Designing an antibody Fv against the Veg protein

The target, Veg protein from Eubacteriales: MAVQQADINRVRASVSGQLGNKVMIQLDRGRNRVDIQEGVIKGAYPSVFTILVDDENEKNPPQLLSFSYADVLTRDIRMKLC

The starting antibody: VH: QVQLQESGPGLVKPSETLSLTCTVSGFSISGIEYHWVRQAPGKGLEWLGVIHKLGSALYNTPFTSRLTISVDTSKNQFSLKLSSVTAADTAVYYCAREQGLGFEHWGQGTLVTVSS VL: EIVLTQSPDFQSVTPKEKVTITCRASQSVRNYLHWYQQKPDQSPKLLIKHASTLASGIPSRFSGSGSGTDFTLTINSLEAEDAATYYCQQDLYQPETFGQGTKLEIK

Predicted structure:
């Protein structure tokens, strides 16, 4: 199914409206692998957004993950507000 | 040990374009946001903008019409172009890298003077 | 745009004394407030990240506290090498902003 610009624009607006909020993210890694992590929506760029995820070991620095808005539409990342 | 180094001309004429490059060296798997910050002589720090390593950028409002930030990931470089400069753009320009919580790594800074 | 207002603008201090610098945000930045030290002719150096976490390599005499709109940087026993300008910075909202700076000098 083709991803339309209007749908991308809606996802961008939604992500931008949630800057600083905690989300649960589910990553489809393929091959029946799914990762579930908690993060904070940290940045909303024109074409990408970022989520800051704490490491399970508190001594490690947090990681900044990057996604396109299309990744939400293709369900490569699924997000739920906490 | 991530290191950043600014390079470019130290003198730019009014109305021309100020152009700087920041070269990033060292290894990091989590640093993906690169910033430009400037400081006029005797003044405070002013955030100019940020670029994601995939090429998407955000700019401080006063600069949206004059500022372009770009990235060349194959060279580990990102660049700043500021058009139509005036004496008010004279400043030390810093590049900086953020890993989500503050600027852990800064370049040494380069003074750019805008003068006839 | 989030305005960060530091207090004081300038302070002349005696070694070994406790120094407190404040930063007030015009609206809540939660804990996304960072502190930097800048010595003359040098780049800023990150001291405190996320309101209260000491950055790597920073002496324990530095500490940060606060959340929301009111933040404090504390130097518990001032050393001569701490003469510098200190900036707070928020990075929750774009554009990112810095406070106007607080200059510390040694008496």

The site spans target strands and loops, including Val40 to Thr50, Leu52, Pro62 to Ser66 and the region around Gly20. Antibody residues carry H: (heavy) or L: (light) and are numbered sequentially along each chain; target residues have no prefix. All structures and outcomes here are computed, not measured. Each mutant is compared with the template, the best design so far.

H:Leu58 rests against Tyr45 and Pro46, and L:Tyr32 against Val40 and Lys42. If we introduce H:L58V + L:Y32I, does predicted binding go down?

Result: Yes, it drops sharply, and no reliable binding arrangement emerges. Both smaller side chains may lose packing, but their effects cannot be separated.

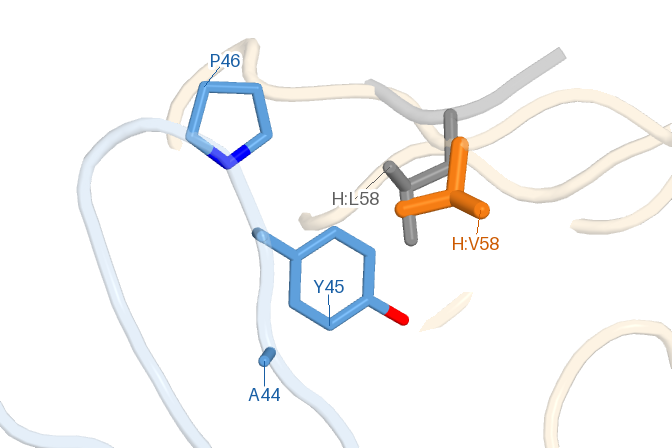
H:L58V beside Ala44, Tyr45 and Pro46, with the old side chain gray, the new one orange and target residues blue. Here and below, any dashes link polar atoms that lie close in one sampled model; the description keeps to bonds found in a majority of the models.

H:His52 touches Tyr45, Val48 and Ser66 and hydrogen-bonds to Ser66. Does H:H52W sacrifice predicted binding strength?

Result: Yes, a great deal. The complex cannot be modelled with confidence. Tryptophan is probably too bulky here.

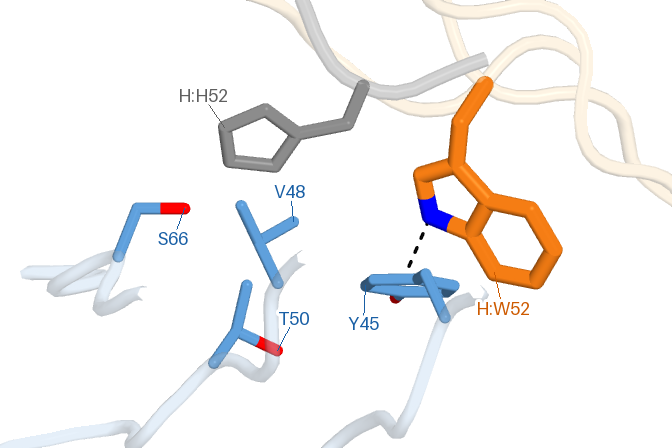
H:H52W with Tyr45, Val48, Thr50 and Ser66.

H:Ser56 touches Tyr45 and hydrogen-bonds to the backbone and side chain of Ser47. Could H:S56D weaken the interaction?

Result: Unlikely; it is predicted to strengthen it. Aspartate keeps these contacts and adds Pro46, and its carboxylate may be a better hydrogen-bond acceptor for this loop. The change joins the template.

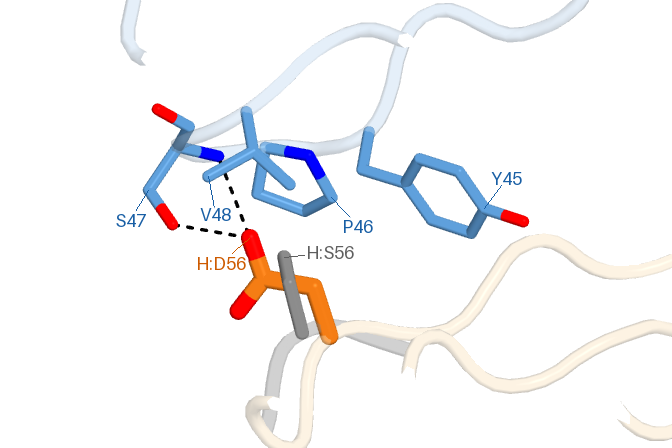
H:S56D with Tyr45, Pro46, Ser47 and Val48.

H:Gly31 has no consistent target contact. For H:G31S, which way does predicted binding move?

Result: Upward, and the change is kept. Serine makes no steady contact either, but H:Ile32 now reaches Ser66, and L:Asp91 trades packing against Lys42 for a backbone hydrogen bond to it. Replacing flexible glycine may steady the first heavy-chain loop.

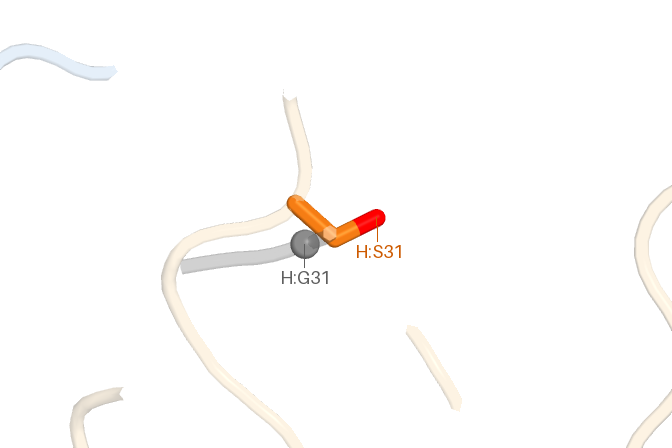
H:G31S, with no target residue near enough to draw.

L:Tyr93 lies against Gly20, while L:Glu96 has no steady target partner. If we introduce L:Y93L + L:E96F, does predicted binding go down?

Result: No, it goes up, and both changes enter the template. Leucine touches Leu19 as well as Gly20; phenylalanine makes no lasting contact. The added hydrophobic packing may help, but neither change is tested alone.

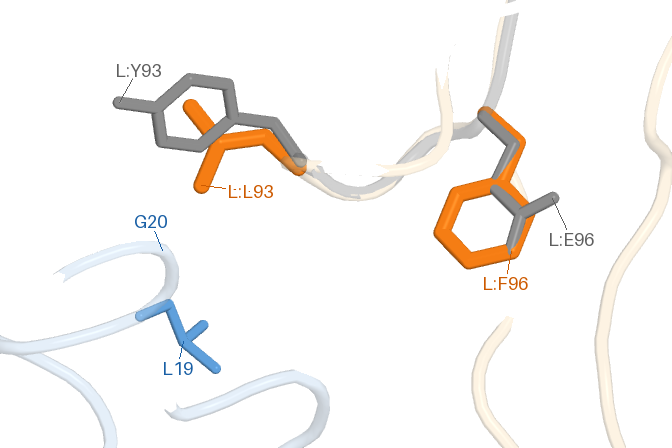
L:Y93L + L:E96F with Leu19 and Gly20.

L:Leu92 sits against Gly20. Does L:L92T sacrifice binding strength?

Result: Yes, predicted strength falls. Threonine only grazes Gly20 and Lys42, which suggests that it is too short to cover this patch as leucine does.

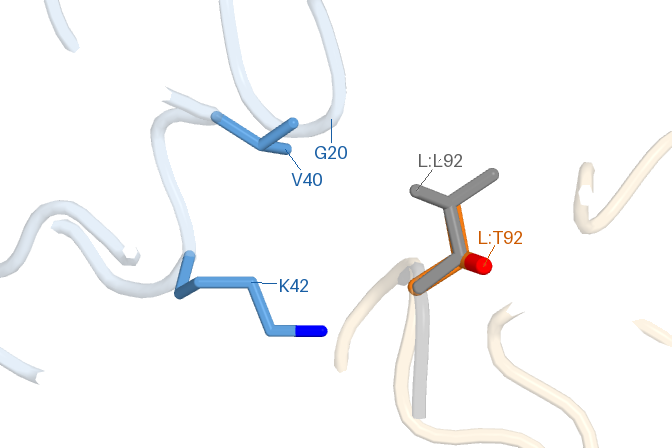
L:L92T with Gly20, Val40 and Lys42.

H:Val50 leans on Tyr45. Could H:V50W weaken the interaction?

Result: Yes, it is predicted to weaken it greatly, and no convincing bound structure appears. The large ring probably crowds the space that Tyr45 occupies.

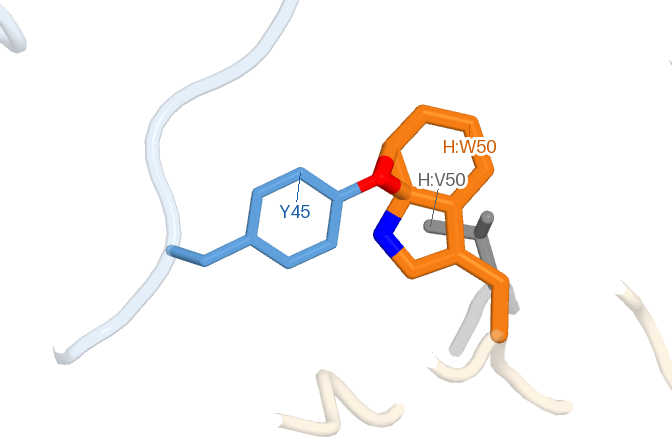
H:V50W with Tyr45.

In the current template, L:Tyr32 contacts Val40 and Leu52. For L:Y32W, which way does predicted binding move?

Result: Steeply downward. Tryptophan keeps Leu52 but loses Val40. H:Ile32 also loses Leu65 and Ser66, and H:Glu33 loses a hydrogen bond to Thr50, so the larger ring may shift the whole antibody.

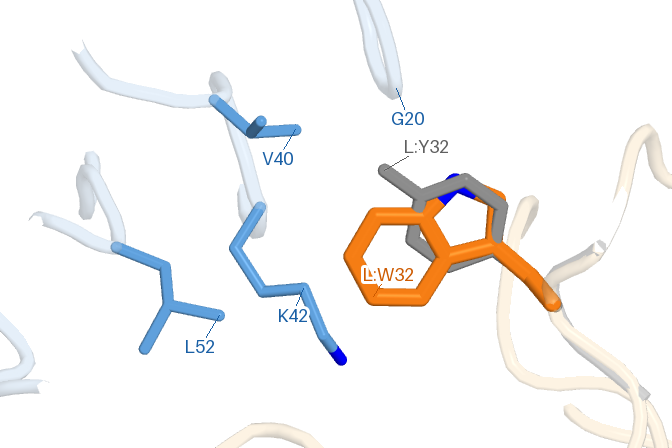
L:Y32W with Gly20, Val40, Lys42 and Leu52, the old antibody overlaid on the new pose.

H:His52 still meets Tyr45 and Val48 and hydrogen-bonds to Ser66. If we introduce H:H52G, does predicted binding go down?

Result: Yes, it drops sharply. Glycine only brushes Tyr45, while H:Ile32 loses Leu65 and Ser66 and H:Glu33 loses Thr50. Since tryptophan also fares badly, this position seems to need histidine's intermediate size and hydrogen bonding.

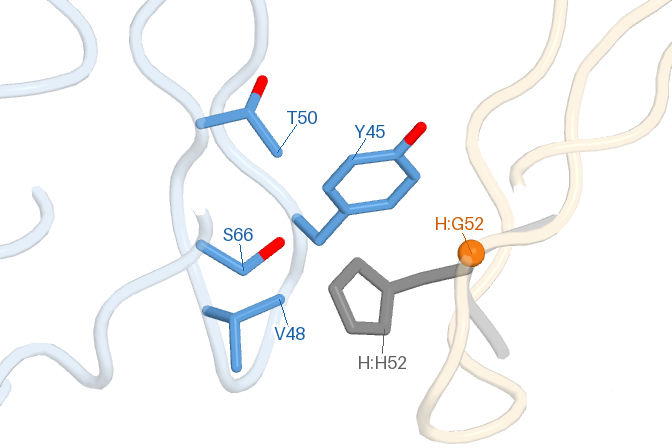
H:H52G with Tyr45, Val48, Thr50 and Ser66.

H:Glu33 hydrogen-bonds to Tyr45 and Thr50 and lies against Tyr45 and Leu64. Does H:E33Y sacrifice predicted binding strength?

Result: Yes, heavily. Tyrosine touches Thr50 and Leu64 and bonds to Ser66, but both original hydrogen bonds vanish, and H:Ile32 loses Leu65 and Ser66. New bonds from H:Asp56 to the Val48 backbone and from the H:Gly100 backbone to Lys42 apparently cannot replace a carboxylate holding the target's hydroxyl groups.

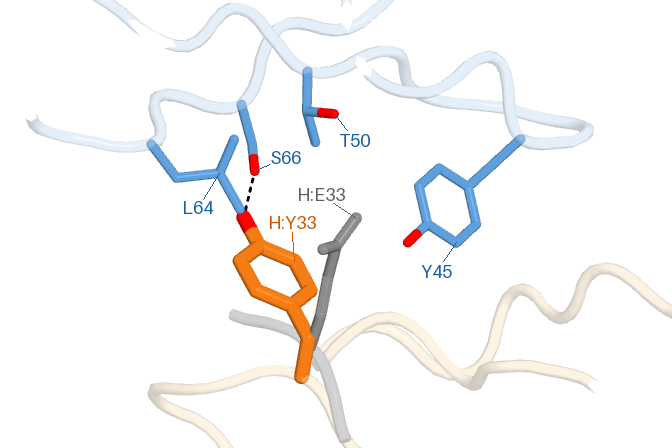
H:E33Y with Tyr45, Thr50, Leu64 and Ser66.

H:Gln99 skims Leu52 and Leu64. L:Arg30 hydrogen-bonds to the Gly20 backbone and touches Lys22, which is also positively charged. Could H:Q99K + L:R30S weaken the interaction?

Result: Yes, a large weakening is predicted. Lysine only grazes Pro62, and serine has no stable contact. Losing arginine's contacts may outweigh any relief of charge repulsion, though the new lysine could also be responsible.

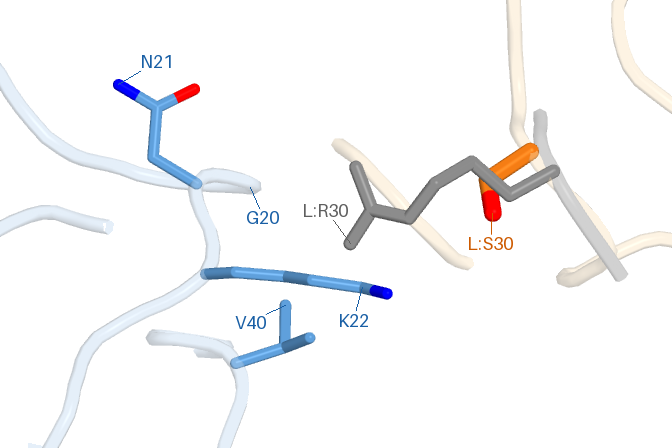
L:R30S with Gly20, Asn21, Lys22 and Val40.

H:Asp56 touches Tyr45 and Pro46 and hydrogen-bonds to Ser47. For H:D56I, which way does predicted binding move?

Result: Far downward. Isoleucine preserves the packing but loses the bonds to Ser47, and the bond from H:Glu33 to Thr50 goes too. Serine and aspartate both engage Ser47, so polarity appears to matter here.

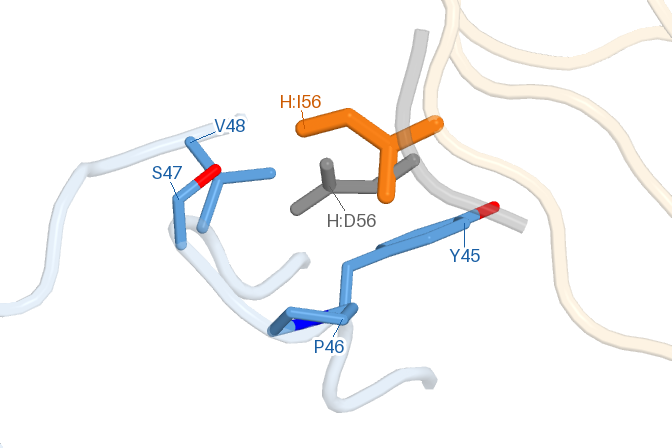
H:D56I with Tyr45, Pro46, Ser47 and Val48.

H:Asp56 holds the loop from Tyr45 to Ser47, while L:Leu93 covers Leu19 and Gly20. If we introduce H:D56L + L:L93R, does predicted binding go down?

Result: Yes, by a wide margin. H:Leu56 touches only Tyr45, and L:Arg93 replaces packing with hydrogen bonds to Asn21 and the Leu19 backbone. Losing the Ser47 bonds is a plausible cause, as with isoleucine, but arginine's share is unknown.

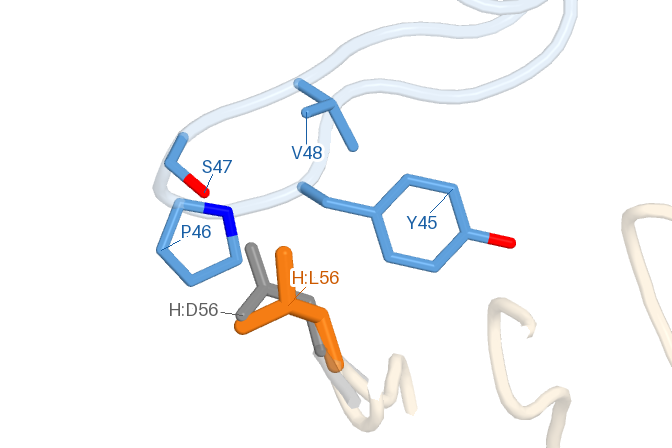
H:D56L with Tyr45, Pro46, Ser47 and Val48.

H:Leu58 now rests on Ala44 and Tyr45, while H:Glu104 has no regular target contact. Does H:L58V + H:E104D sacrifice binding strength?

Result: Yes, predicted strength declines. Valine keeps Tyr45 but loses Ala44, and H:Ile32 loses Leu65, although H:Glu98 gains a salt bridge to Lys42. Both mutants containing H:L58V fare worse, hinting that leucine's reach matters, but neither isolates it.

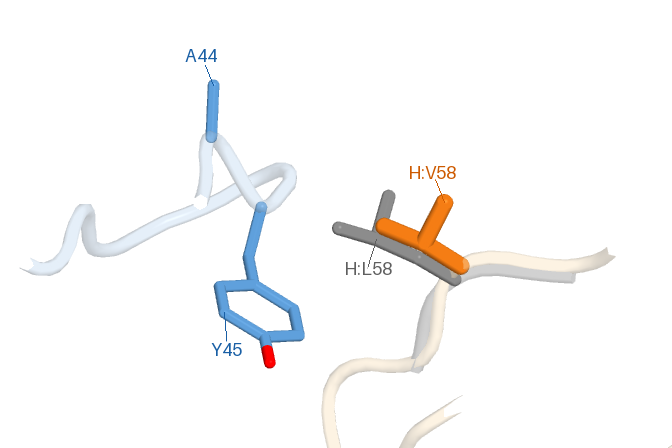
H:L58V with Ala44 and Tyr45.

H:Ala57 makes only glancing contact with Tyr45 and Pro46. Could H:A57L weaken the interaction?

Result: Yes, it is expected to weaken it greatly. Leucine's contact remains marginal. H:Asp56 gains packing with Ser47 and a bond to the Val48 backbone, and the H:Gly100 backbone bonds to Lys42, while H:Glu33 loses Thr50. These contacts do not clearly explain so large a drop.

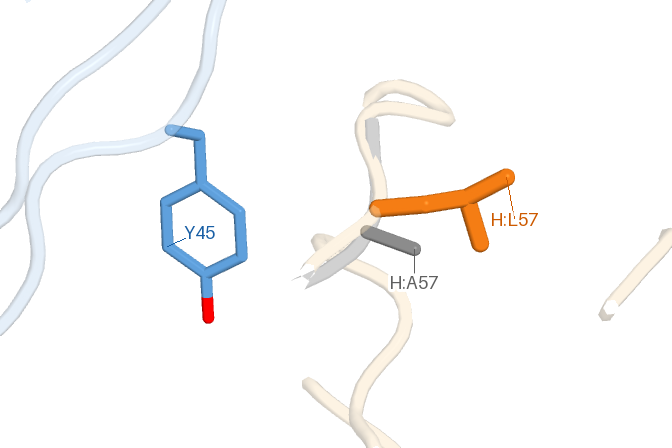
H:A57L with Tyr45.

The best design carries H:G31S + H:S56D + L:Y93L + L:E96F. It is predicted to bind far better than the starting antibody, with moderate confidence in the modelled interface.

Its sequence: VH: QVQLQESGPGLVKPSETLSLTCTVSGFSISSIEYHWVRQAPGKGLEWLGVIHKLGDALYNTPFTSRLTISVDTSKNQFSLKLSSVTAADTAVYYCAREQGLGFEHWGQGTLVTVSS VL: EIVLTQSPDFQSVTPKEKVTITCRASQSVRNYLHWYQQKPDQSPKLLIKHASTLASGIPSRFSGSGSGTDFTLTINSLEAEDAATYYCQQDLLQPFTFGQGTKLEIK

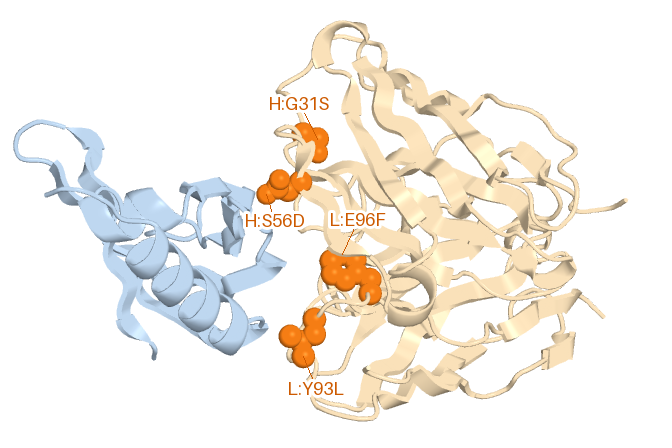
The whole final complex, with the target pale blue, the antibody pale orange and side chains that differ from the start as orange spheres.

The predictions favor a binder that surrounds Tyr45 closely and hydrogen-bonds to the hydroxyl groups on and around it. That means glutamate at H:33 for Tyr45 and Thr50, histidine at H:52 for Ser66, and a short polar side chain at H:56 for Ser47, with aspartate preferred to serine. Compact H:Val50 and H:Ala57, and probably the longer H:Leu58, suit the neighboring positions. Serine is favored over glycine at H:31, beside the hydrophobic H:Ile32 that covers Leu64 to Ser66.

On the light chain, the predictions favor L:Tyr32 against Val40 and Leu52, and L:Leu92 against Gly20. L:Leu93 and L:Phe96 are supported only as a pair, and the case for L:Arg30 also rests on a double mutant. L:Asp91 forms a salt bridge with Lys42 but is never varied.

The changes to avoid are extra bulk at H:33, H:50, H:52, H:57 or L:32, trimmed side chains at H:52 or L:92, and a hydrophobic side chain at H:56.